Side chains at a nanobody interface

Our starting design is a 118-residue nanobody that sits against an antibiotic biosynthesis monooxygenase from an unclassified Mesorhizobium. Nothing here is measured: every structure and every outcome is a prediction.

Target: MDYALIRYGVNQADLEDNRALVEKVFEALGEAAPPTVRYLVLELDDGSFVHIVGQNGDSSALTGLAAFKAFAENHAERRSTPAMRSPVKVIGNYRMLADQEAG

Starting nanobody: EVQLLESGGGEVQPGGSLRLSCAASGFTISSYAMHWYRQAPGKQREWVSTINTSGGTYYAESVKGRFTISRDNAKNTLYLQMSSLRAEDTAVYYCARLDFLYPENDVWGQGTLVTVKP

Here is the predicted structure of the unmutated complex.
């Protein structure tokens, strides 16, 4: 499993649209449930978005989703800064988002 | 071999028109969103226009109504029709196929210079 971090800024006027498009990607992932994809998206207080993605070298399980194509095809219009991809080495993980939401 | 090659740049007077072409090889242009960018001297490269896989078109506010993006799938070629050109449109124009997940797989052409002379 190869992990990467992708960061980009979003125009102030496009924040809601970018968020909505990302949410639709996660709806599609929940339905397709591909075992080869790990994906986390964070919206930062400064209007930046961070995508943390884990894949086994084949991105088609994510990029083949209609919702992902809709997000990605128009992202240039919404971005205030270019996307920067950093390959990452996972050094540690402790209960990141594994806990039940209601306790 | 995935490549993009722009052509059609040149000198033009204000109010004039030019059509830029971007010939693609090594992939089917209609299978990807395709973009035009431009870079003026001393400035950052800026997004100009996009055509998505379904044929939807999008434009930067500074060019809306003056520029038209299109493609010819039989010729595997992207176009940018520019009209009502202004001095501020002077730039090197690039076509691009971008990959959001893997920006290292982005494909850029070498660029074509458009000069709008006063």
């Amino acid at each position: 499993m190869d992990y990467a971090l992708i960061r980009y800024g979003v125009n102030q006027a496009d924040l809601e649209d970018n968020r909505a498009l990302v949410e639709k990607v996660f709806e599609a992932l929940g339905e397709a449930a591909p075992p080869t994809v790990r994906y986390l998206v964070l919206e930062l207080d400064d209007g930046s978005f961070v995508h943390i993605v884990g894949q086994n070298g084949d991105s088609s399980a994510l990029t083949g989703l209609a919702a992902f194509k809709a997000f990605a095809e128009n992202h240039a219009e919404r971005r205030s800064t270019p996307a920067m991809r950093s390959p990452v080495k996972v050094i540690g993980n402790y209960r990141m988002l594994a806990d039940q939401e209601a306790g | 071999e995935v490549q993009l090659l722009e052509s059609g740049g040149g000198e033009v007077q204000p109010g004039g028109s030019l059509r830029l072409s971007c010939a693609a090889s090594g992939f089917t242009i209609s299978s990807y969103a395709m973009h035009w960018y431009r870079q003026a001297p001393g400035k950052q490269r800026e997004w100009v226009s996009t055509i998505n896989t379904s044929g939807g078109t999008y434009y930067a506010e500074s060019v809306k109504g003056r520029f038209t993006i299109s493609r010819d799938n039989a010729k595997n070629t992207l176009y940018l029709q520019m009209s009502s050109l202004r001095a501020e449109d002077t730039a090197v124009y690039y076509c691009a196929r971008l990959d959001f997940l893997y920006p290292e797989n982005d494909v850029w052409g070498q660029g074509t210079l458009v000069t709008v002379k006063p």

We number each chain sequentially, without an antibody numbering scheme. In the binder's CDR3, F100 and L101 lie among nonpolar and aromatic side chains of the target's strands and helices, while Y102, P103 and E104 gather around target R85. Binder A33 in CDR1, W47 in the framework, and N52, T53 and Y58 in CDR2 cover the target stretch from E73 to E77. We compare each mutant with the best design so far, called the reference, and all swaps are in the binder.

We begin with L101Y. The leucine touches target L62, T63 and F68, and its backbone hydrogen bonds to target R85. Should this swap be adopted, the target is predicted to be held more tightly. Tyrosine keeps those contacts, reaches target V53 and S59, and hydrogen bonds to target Q55. The larger ring probably fills space that leucine leaves empty. This mutant becomes the reference.

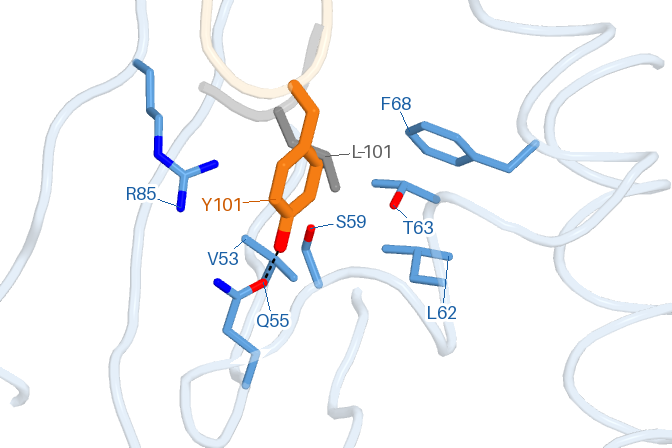
L101Y, with the old side chain gray, the new one orange, and target residues including V53, Q55 and F68 blue. These views use one predicted model apiece and draw its polar contacts as dashes; a bond that most other predictions lack is treated as absent in the text.

P103S replaces a proline resting on target A83 and R85. Once serine is in place, binding is expected to fall far below the reference. No reliable bound arrangement emerges. Proline may both stiffen CDR3 and supply a compact nonpolar surface, so we keep it.

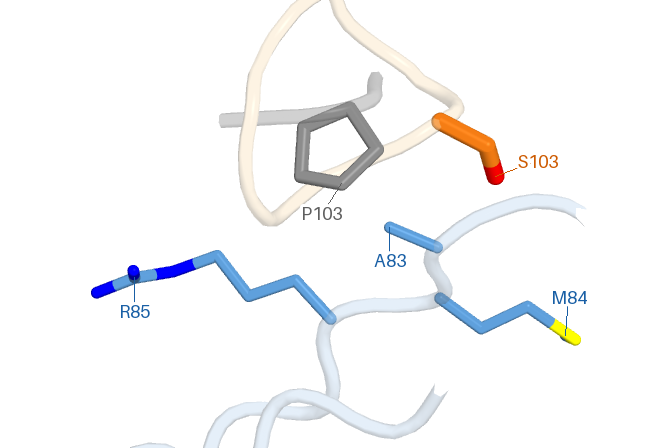
P103S laid onto the reference pose, beside target A83, M84 and R85.

Y101Q removes the ring that meets target V53, Q55, S59, L62, T63 and F68. Introduce it and what you get is a large decline in predicted binding. The mutant's placement is uncertain, but a flexible, polar amide is presumably a poor match for this largely nonpolar pocket. Tyrosine stays.

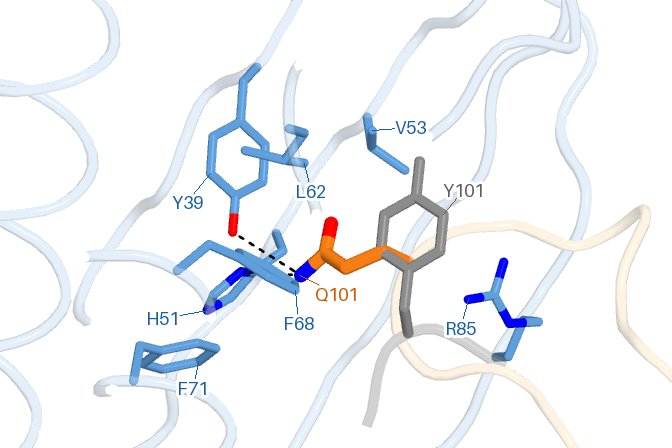
Y101Q among target Y39, H51, V53, L62 and F68.

N52Y and F100H come together. The asparagine touches target E73, and the phenylalanine touches target I6, Y8, H51, F68, F71, H75 and A83. Should both be adopted, the modelled hold on the target is far weaker, so the reference stands. There are no trustworthy new contacts to read. Histidine may be too polar or tyrosine too bulky, and we cannot separate the two effects.

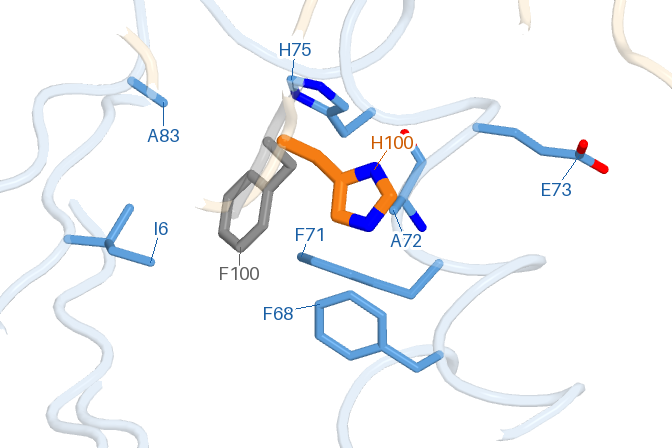
F100H laid onto the reference pose, near target I6, F68, F71 and H75.

S31D changes a CDR1 serine with no lasting target contact. With this variant, binding is expected to stay about level with the reference. Aspartate finds no partner either, which probably explains why its charge is tolerated. A contact between binder H35 and target A76 disappears at no evident cost. We keep serine.

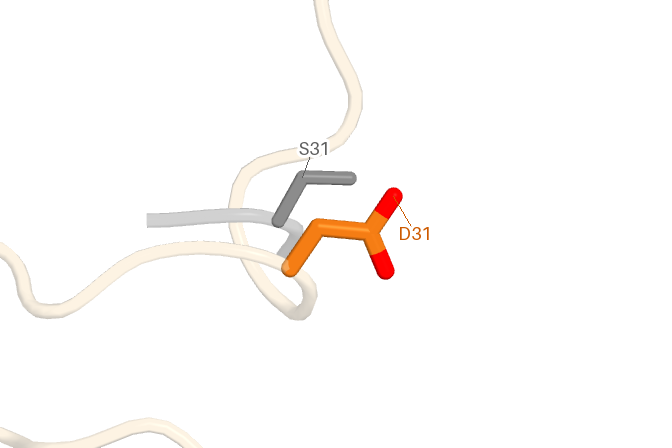
S31D, with no target residue near enough to draw.

L98Y enlarges a CDR3 leucine that only grazes target A76 and R79. Introduce it and you get a steep drop in predicted binding, with no settled docking. Such light contacts do not explain the loss, though leucine may help shape the loop. We leave it in place.

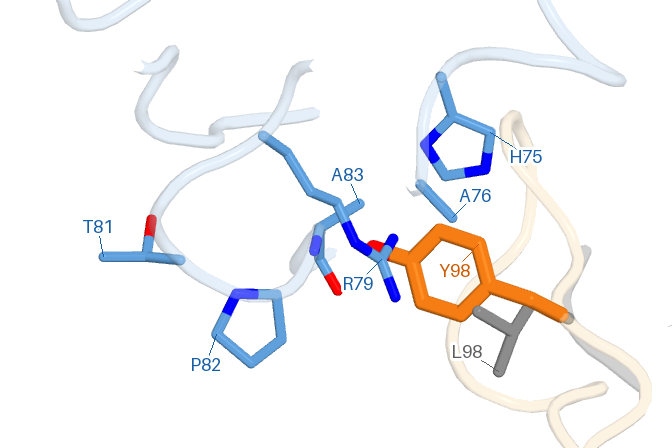
L98Y laid onto the reference pose, near target H75, A76 and R79.

Now pair F100Y with Y102N. F100 sits in the cluster around target Y8, F71 and H75, while Y102 touches target S59 and R85 and hydrogen bonds to target Q55. Should the pair be adopted, the target is predicted to be held much more weakly. The complex is poorly defined. Burying a hydroxyl at 100 could be costly, as could losing the ring at 102, and neither swap goes forward.

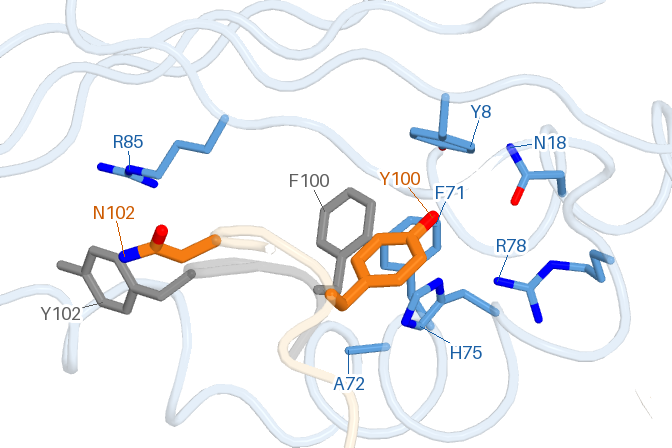
F100Y and Y102N laid onto the reference pose, with target Y8, F71, H75 and R85.

Y101F removes just the hydroxyl, the group suited to the hydrogen bond with target Q55. Once it is gone, expected binding remains about the same. Phenylalanine keeps tyrosine's packing partners and adds target I6. This suggests that the ring, more than the hydrogen bond, accounts for the advantage over leucine. The reference retains tyrosine.

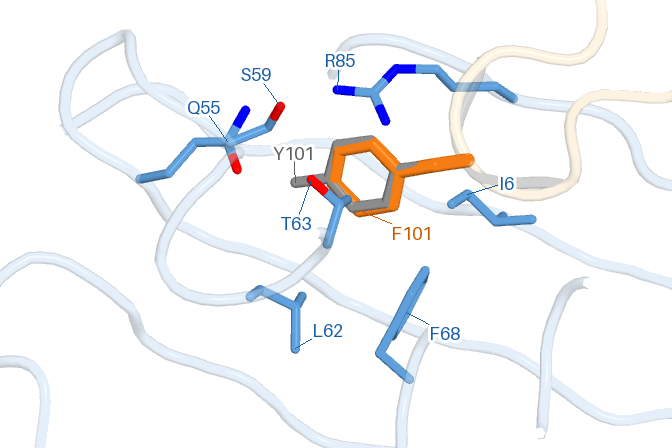
Y101F among target I6, Q55, L62, T63 and F68.

P103R puts a long cation where proline meets target A83 and R85. Make this swap and predicted binding declines sharply, leaving no dependable structure. Repulsion from target R85 may contribute, but serine also fares badly here, so losing proline's shape is the simpler reading. Proline stays.

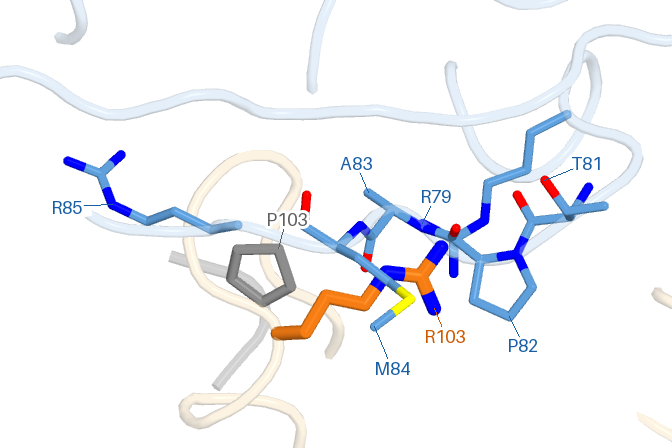
P103R laid onto the reference pose, near target R79, A83 and R85.

A33D alters an alanine lying against target E73. Should it be adopted, the target is expected to be held far more weakly. The binder takes no clear position, plausibly because the swap presses one carboxylate toward another where only a methyl group sat before. We retain alanine.

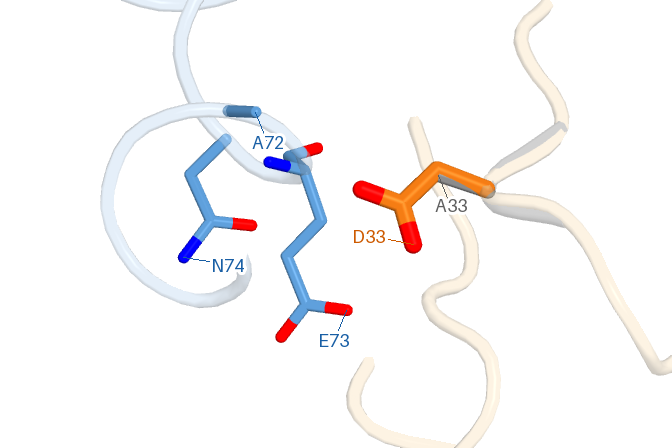
A33D laid onto the reference pose, beside target A72, E73 and N74.

Take N52R with Y101W. The asparagine contacts target E73, and the tyrosine occupies the pocket lined by target V53, L62 and F68. Once both swaps are made, binding is expected to decrease, and the reference is unchanged. The new contacts are uncertain. Arginine near a glutamate sounds attractive, yet its length may not fit here. This pair alone cannot tell us which swap is responsible.

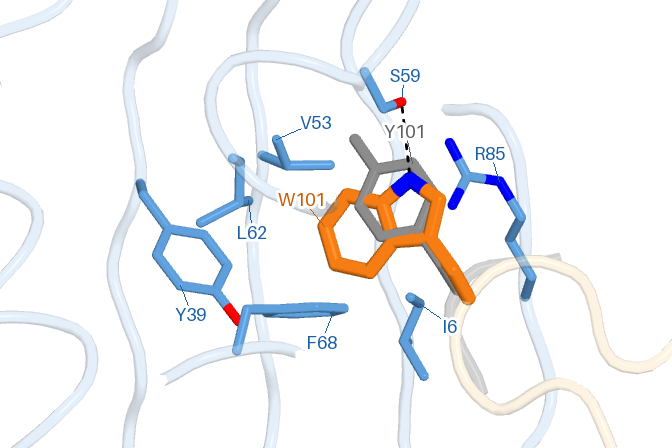
Y101W in the mutant carrying N52R, with target I6, Y39, V53 and F68.

Now take Y58R with Y101W. Y58 lies on target N74 and E77, and Y101 fills the same pocket as before. Introduce these and what you get is an improvement in predicted binding. R58 still touches target N74 and forms a salt bridge with target E77. W101 gives up target Q55, reaches target I6 and Y39, and hydrogen bonds to target S59. Binder Y102 shifts its hydrogen bond from target Q55 to S59, while target E73 loses its contact with binder A33 and its hydrogen bond with binder T53. Charge pairing and fuller packing may both help, though neither is isolated. Both swaps enter the reference, and since tryptophan is accommodated here, N52R looks the likelier problem in the previous mutant.

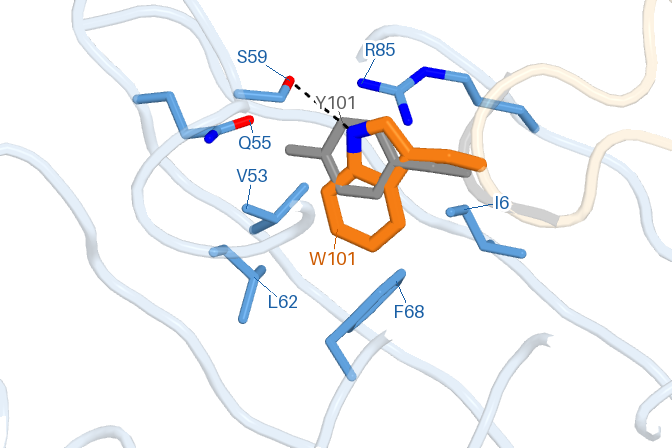
Y101W in the mutant carrying Y58R, with target I6, V53, S59 and F68.

F100I replaces the ring now touching target I6, Y8, H51, F68, F71 and H75. Should isoleucine be adopted, the target is predicted to be held far more tightly. I100 keeps target Y8, F71 and H75 and adds A72 and R79. Its neighbour W101 gains target H51 and lets go of target S59. A smaller, branched hydrophobe probably fits the helix while leaving the tryptophan room to settle, so the benefit may depend on W101. This is our new reference.

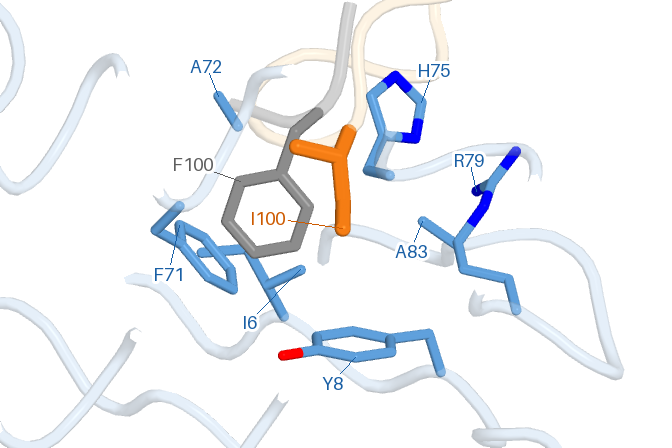
F100I among target Y8, F71, A72, H75 and R79.

L98Q puts a polar side chain where leucine brushes target H75, A76 and R79. With glutamine there, binding is expected to decrease greatly, and no convincing complex forms. Glutamine is close to leucine in size, so bulk alone seems not to explain this position's sensitivity. Nonpolar character probably matters too, and leucine stays.

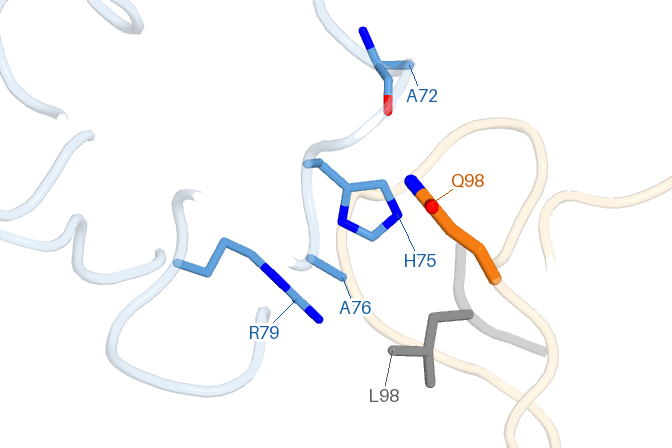
L98Q laid onto the reference pose, near target A72, H75, A76 and R79.

N52A with Y102N shortens two side chains. In the reference, N52 hydrogen bonds to target E73, while Y102 hydrogen bonds to target S59 and leans on target R85. Introduce both and you get a large loss of predicted binding, so we take neither. The binding geometry is unresolved, and losing either set of contacts could be the cause.

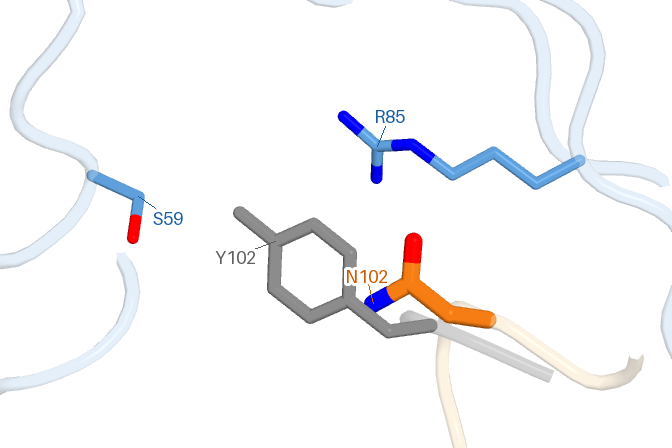
Y102N laid onto the reference pose, with target S59 and R85.

Consider R58G with L98T. The arginine touches target N74 and pairs with target E77, and the leucine skims target H75, A76 and R79. Should these be adopted, the modelled hold is much weaker. The binder docks differently, with G58 making no stable contact and T98 just reaching target R85. The missing salt bridge, an altered CDR3 or both may be responsible. The reference stands.

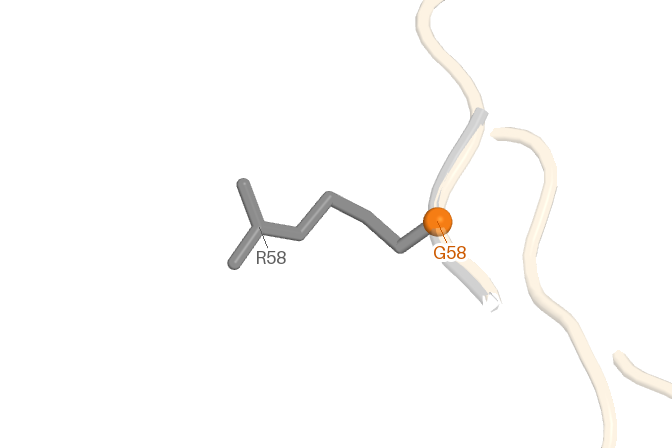
R58G, with the old binder laid onto the new pose and no target residue near enough to draw.

L98F and D99A change CDR3 neighbours that both lightly touch target H75, with leucine also near target A76 and R79. Once they are combined, binding is expected to drop far below the reference. The binder again sits differently: F98 meets target P87, and the A99 backbone hydrogen bonds to target R85. These contacts apparently cannot make up for the earlier fit. We cannot assign the loss to either swap, and we keep neither.

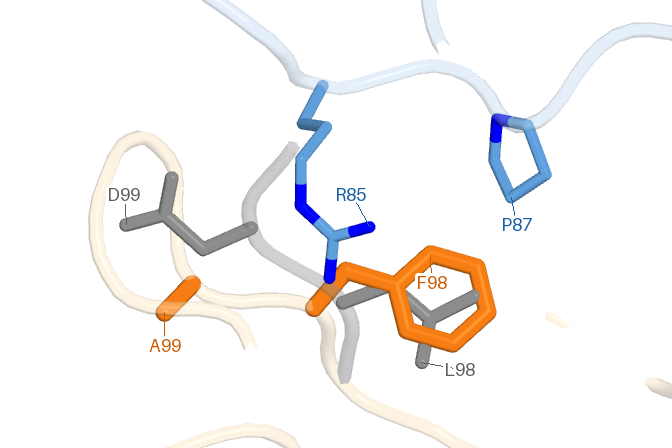
L98F and D99A, with the old binder laid onto the new pose, near target R85 and P87.

Y102W enlarges the residue that hydrogen bonds to target S59 and lies against target R85. Introduce it and what you get is a steep decline in predicted binding. No placement is reliable, but the broader indole may be unable to reproduce tyrosine's fit and hydroxyl position. Tyrosine stays.

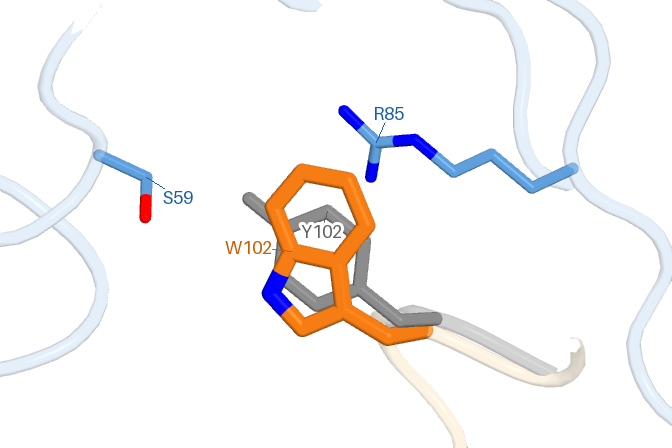
Y102W beside target S59 and R85.

The best design of the series carries Y58R, F100I and L101W relative to the start. It is predicted to bind far better than the starting nanobody, and its interface is modelled with confidence.

Its sequence: EVQLLESGGGEVQPGGSLRLSCAASGFTISSYAMHWYRQAPGKQREWVSTINTSGGTRYAESVKGRFTISRDNAKNTLYLQMSSLRAEDTAVYYCARLDIWYPENDVWGQGTLVTVKP

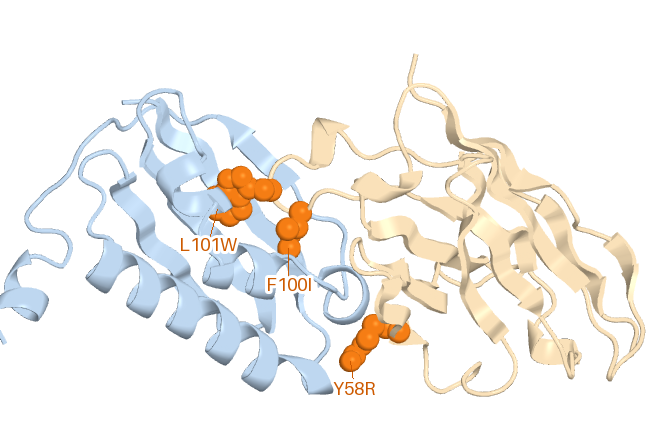
The whole final complex, with the target pale blue, the binder pale orange, and side chains that differ from the start as orange spheres.

For this target, the predictions favor a hydrophobic CDR3 pair of complementary sizes. Binder position 101 suits a large aromatic, with tryptophan contacting target I6, Y39, H51, V53, L62, T63 and F68 while its backbone bonds to target R85. Beside that tryptophan, position 100 does much better with isoleucine than with phenylalanine, packing against target Y8, F71 and H75. Around them, the predictions favor leucine at 98 despite its sparse contacts, tyrosine at 102 against target S59 and R85, and proline at 103 along target A83 to R85.

On the target's acidic stretch, the favored design has binder N52 hydrogen bonding to target E73, binder R58 paired with target E77, and binder H35 and W47 covering target A76, although the evidence at 52 and 58 comes only from paired swaps. The predictions argue against an acid at binder position 33, glutamine in place of the ring at 101, tryptophan at 102, and disturbing L98 or P103, which probably hold CDR3 in shape.